A binder to this site on the helix-turn-helix protein had to cover a small patch of aliphatic side chains while accommodating the lysines, carboxylates and exposed backbone around it, groups that are costly to strip of water unless they find new partners. The binder was a nanobody, numbered here sequentially along its chain, as is the target. All structures and effects on binding were computed with a model rather than measured.

Target sequence: MSSIGERLREAREKKNLRQTQVKEKTGINNKTLSGYENGVSQPDMDTLKILAQLYEVSIDWLYGNTETTNKISTNTKNFLKAIELSDEQAHKFIKDNFVHHGKELSDETIREIISYARYKANQE

Starting nanobody: QVQLVESGGGLVQPGGRLRLSCAASGFTTIILGTQWYRQSPGTERELVAAIYALKGRTDYGDSVKGRFTISRDNAKTTVYLEMNSLKPEDTATYYCSASTTDADYWGRGTQVTVSS

In the starting complex, target K25 lay against nanobody L32, Y52 and S99, formed a salt bridge with D104, and was hydrogen-bonded to the backbones of G33 and T100. Nanobody L32 and L54 both met target I50.

The first step, G56D, placed a carboxylate in CDR2, where the glycine had no consistent target contact. Predicted binding was essentially unchanged, and the starting design remained the running best. The aspartate also found no partner, which probably explains the indifference.

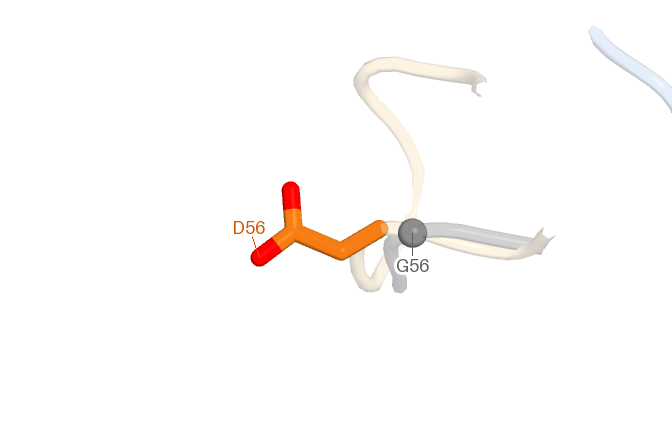
G56D, with the old residue in gray and the new in orange; target residues, elsewhere blue, are too distant to appear. Each close-up shows one of several predicted models, with close polar atoms joined by dashes; some don't hold up in repeat predictions, and the text doesn't count them.

Next came Y52F/T101G. The CDR2 tyrosine had rested on target K25, T26 and G27, and the CDR3 threonine on target L54. The calculation strongly favored the pair, which became part of the running best. F52 additionally reached target E24, and the G101 backbone hydrogen-bonded to target K15. Target Q53 gained contacts with nanobody I30, L32 and T100, the last of which gave up its bond to K25, while nanobody D102 no longer lay near the like-charged target E56. A more flexible CDR3 may have settled better, but neither change could be credited alone.

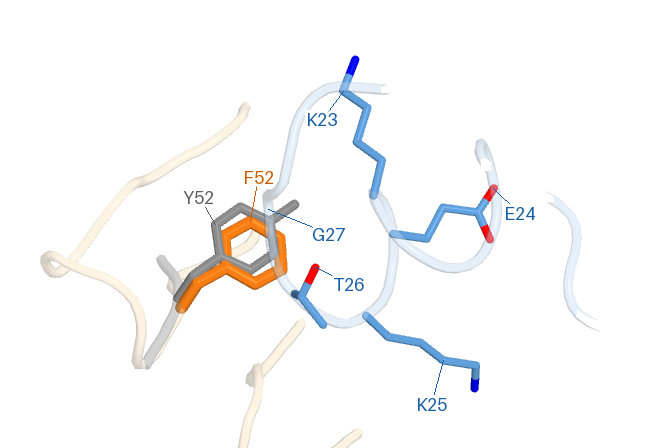
Y52F beside target residues K23 through G27.

L54N replaced the nanobody leucine that touched target I28, D46 and I50. This variant scored below the running best. Asparagine kept the I28 and I50 contacts and hydrogen-bonded to target T47, but the nanobody's bonds from Q35 to target E24 and from G101 to target K15 disappeared. The polar contact apparently could not replace leucine's hydrophobic surface.

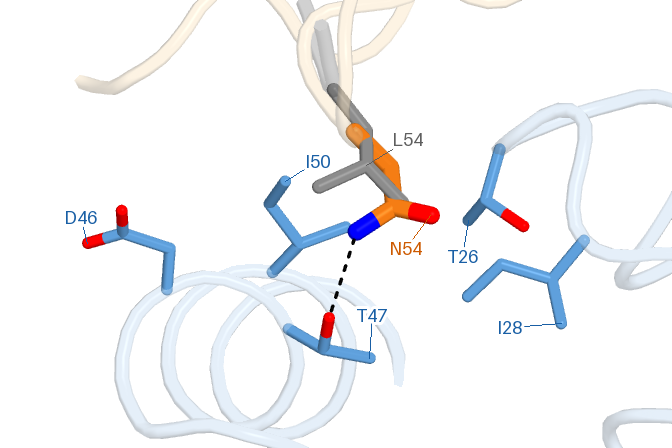
Nanobody L54N among target I28, D46, T47 and I50.

T29Y enlarged a CDR1 residue that only grazed target Q53. The change was computed to be neutral and was not kept. Tyrosine made the same glancing contact, suggesting a peripheral position.

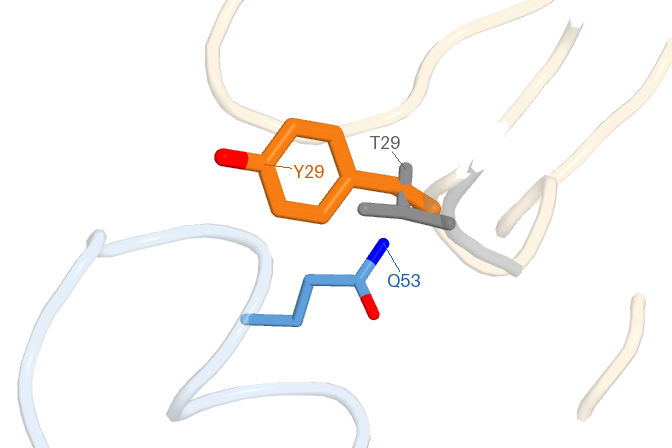
T29Y near target Q53.

S99Y/D102Q altered a serine lying against target K25 and an aspartate in marginal contact with target E56. Predicted binding was greatly reduced. Y99 hydrogen-bonded to the target backbone at K25, and Q102 to target Q53, L54 and E56, yet nanobody L32, Q35 and L54 each lost a contact. The bulky tyrosine may have displaced its neighbors, although the two changes were not separated.

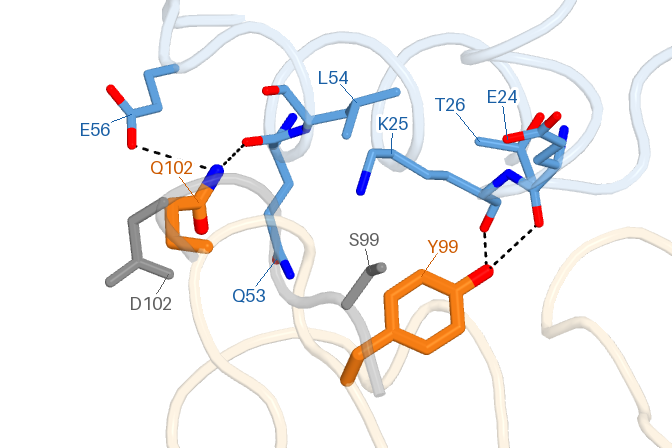
S99Y/D102Q with target K25, Q53, L54 and E56.

A103G removed a methyl group from a CDR3 residue with no persistent target contact. It was predicted to stabilize the complex and was carried forward. Glycine made no steady contact either; the backbone bonds from nanobody I30 and T100 to target Q53 were lost, and I30 leaned against that residue instead. These contacts did not explain the gain, which may reflect greater loop freedom.

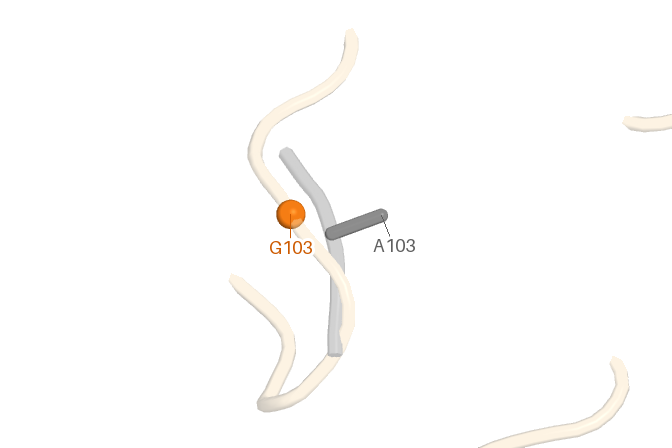
A103G, with no target residue close enough to show.

In L32M/S99N, the original leucine touched target I50, Q53 and L54, and the serine touched target K25. The pair scored far below the running best. Both replacements retained those partners, but nanobody K55 lost its salt bridge to target D44, and G101 its bond to target K15. Either larger side chain could have shifted the binder.

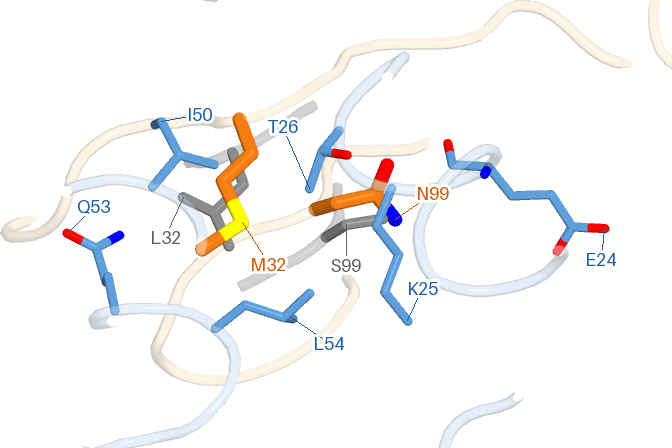
L32M/S99N with target K25, I50, Q53 and L54.

L32Y/F52W enlarged both that leucine and the phenylalanine covering target E24 through G27. The calculation strongly disfavored the combination. No reliable binding geometry emerged, so crowding was a plausible cause that could not be checked against contacts.

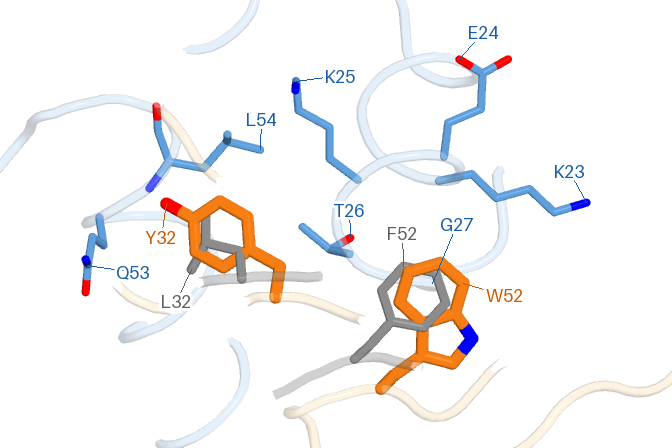
L32Y/F52W with target K23 through G27, Q53 and L54.

L32Y/D104N put tyrosine in place of the leucine on the target's I50 patch and neutralized the aspartate paired with target K25. Together they were predicted to destabilize the complex greatly. Y32 added a contact with target T26 and hydrogen bonds to the target backbone at Q53 and L54, but N104 merely brushed K25, and the bond to target K15 was lost. The missing salt bridge, the larger ring or both may have been responsible.

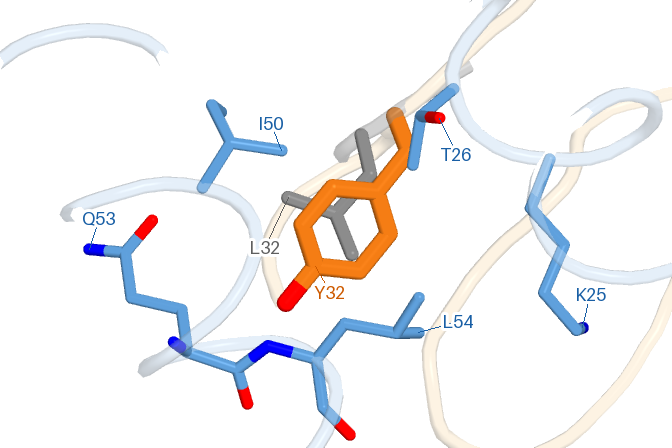
L32Y beside target T26, I50, Q53 and L54.

F52L exchanged the ring over target E24 through G27 for a branched aliphatic group. Predicted binding fell sharply. The model could not place this variant with confidence, but the result suggested that hydrophobicity alone was insufficient and that a broad, flat face suited this stretch of the target.

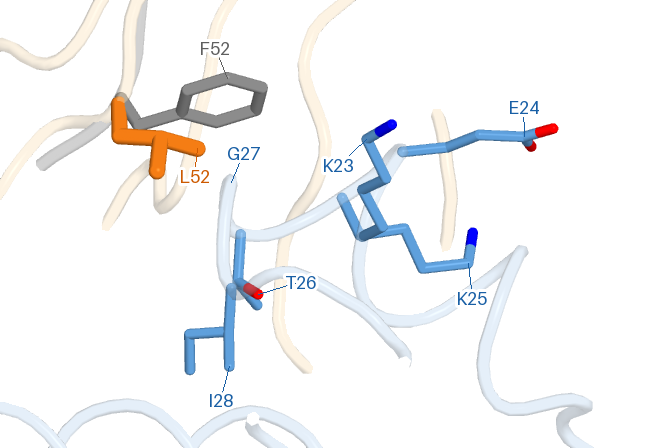
F52L superimposed on the earlier design's pose, with target K23 through I28.

The next step, S99V, changed only the serine adjoining target K25. It was computed to be highly unfavorable. Valine still touched the lysine, so the contacts offered no explanation. Possibly the position had too little room for anything larger than serine.

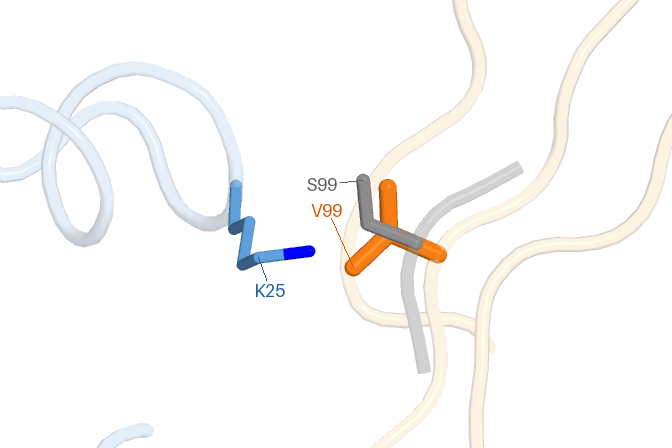
S99V next to target K25.

L32A shortened the side chain that reached target I50, Q53 and L54. The variant scored below the running best. Alanine only skimmed target K25, T26 and I50, and probably left the hydrophobic patch poorly covered.

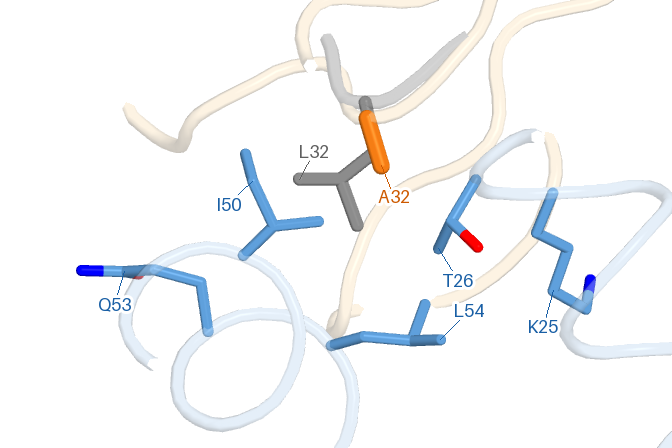
L32A with target K25, T26, I50, Q53 and L54.

G101P/D104K replaced the glycine bonded to target K15 and reversed the charge facing target K25. This pair was heavily disfavored by the calculation. Proline, which is rigid and lacks an amide hydrogen, met target L54 and E56 but lost the K15 bond. K104 paired with target E24 instead of K25, and nanobody Q35 lost its bond to the E24 backbone. The new interactions seemed poor substitutes, though the cost could not be assigned to either change.

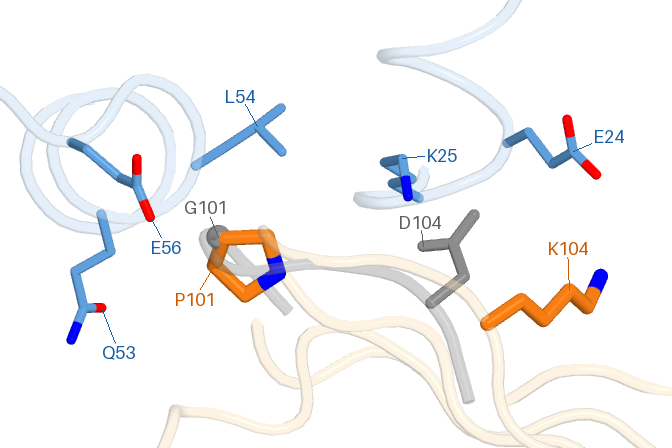
G101P/D104K with target E24, K25, L54 and E56.

G101N added an amide side chain to the same glycine, whose backbone engaged target K15. Predicted binding was reduced. Asparagine preserved that bond, touched target L54 and hydrogen-bonded to target E56, while nanobody L32 lost contact with target Q53. Threonine and proline at 101 had also coincided with the absence of this contact, suggesting that a side chain here disturbed nearby packing.

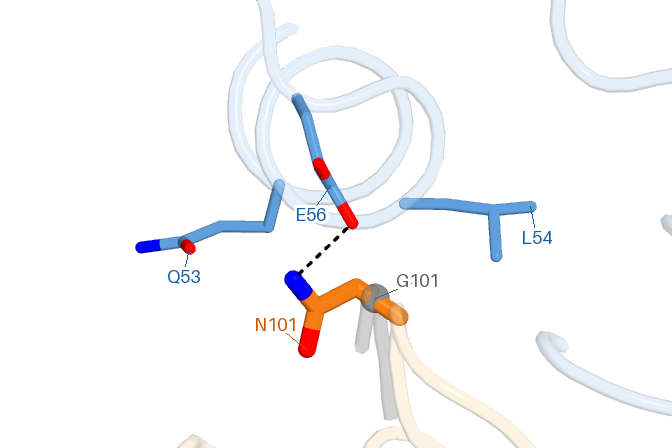
G101N near target Q53, L54 and E56.

With L32F, an aromatic ring replaced the leucine against target I50, Q53 and L54. The change was computed to be strongly unfavorable. Phenylalanine kept these neighbors and added target T26, but the salt bridge to target D44 and the bond to target K15 were lost, as with L32M/S99N. Extra bulk here probably disturbed more distant parts of the interface.

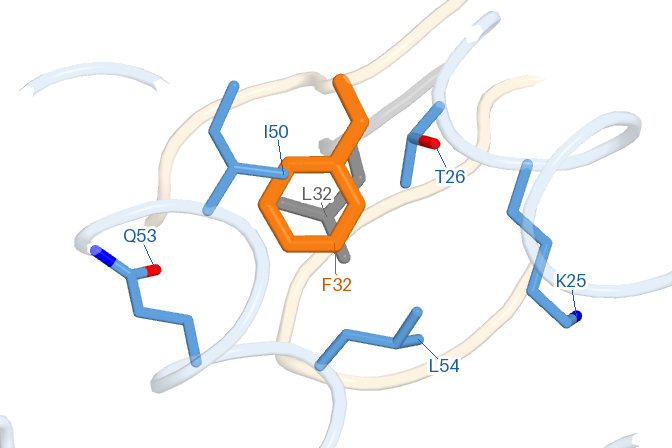
L32F among target T26, I50, Q53 and L54.

F52H substituted a smaller, polar ring for the one spanning target E24 through G27. It scored far below the running best. Histidine hydrogen-bonded to the target backbone at K25 and G27 but packed against only T26 and G27. Those bonds probably failed to repay the lost coverage and the cost of desolvating the ring.

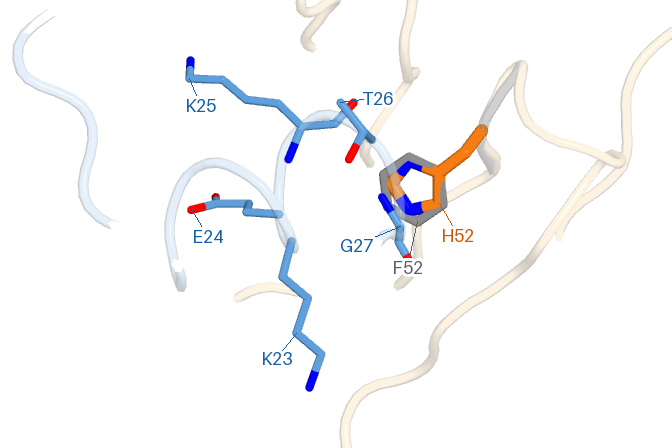
F52H with target K23 through G27, the earlier binder superimposed on the new pose.

The best design overall carried Y52F/T101G/A103G. It scored far above the starting nanobody, and its interface was predicted with moderate confidence.

Final nanobody: QVQLVESGGGLVQPGGRLRLSCAASGFTTIILGTQWYRQSPGTERELVAAIFALKGRTDYGDSVKGRFTISRDNAKTTVYLEMNSLKPEDTATYYCSASTGDGDYWGRGTQVTVSS

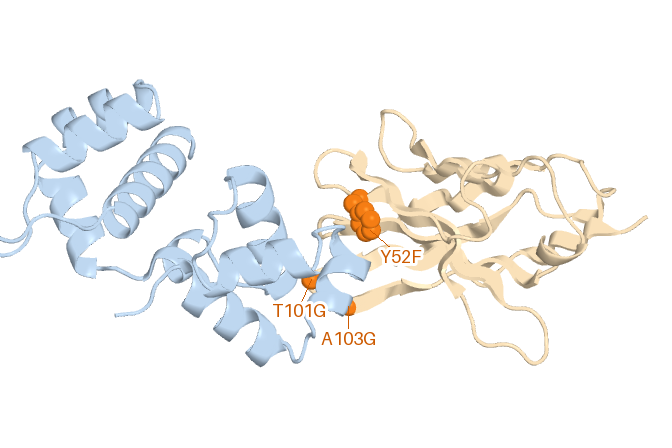
The final complex, with the target in pale blue, the nanobody in pale orange and the changed residues as orange spheres.

The predictions favored a binder with closely fitted nonpolar side chains: leucine at 32 against target I50, Q53 and L54, phenylalanine at 52 across target E24 through G27, and leucine at 54 against target I28 and I50. Around these, the best design retained bonds from G33 and Q35 to the target backbone and salt bridges from K55 to target D44 and from D104 to target K25, although none of these nanobody residues was changed alone. In CDR3 the calculation preferred small residues, namely serine at 99 and glycine at 101 and 103. It argued against enlarging or truncating nanobody L32, putting leucine or histidine at 52 or asparagine at 54, and adding bulk at 99 or 101. New side-chain hydrogen bonds did not improve predicted binding when they came at the expense of the existing fit.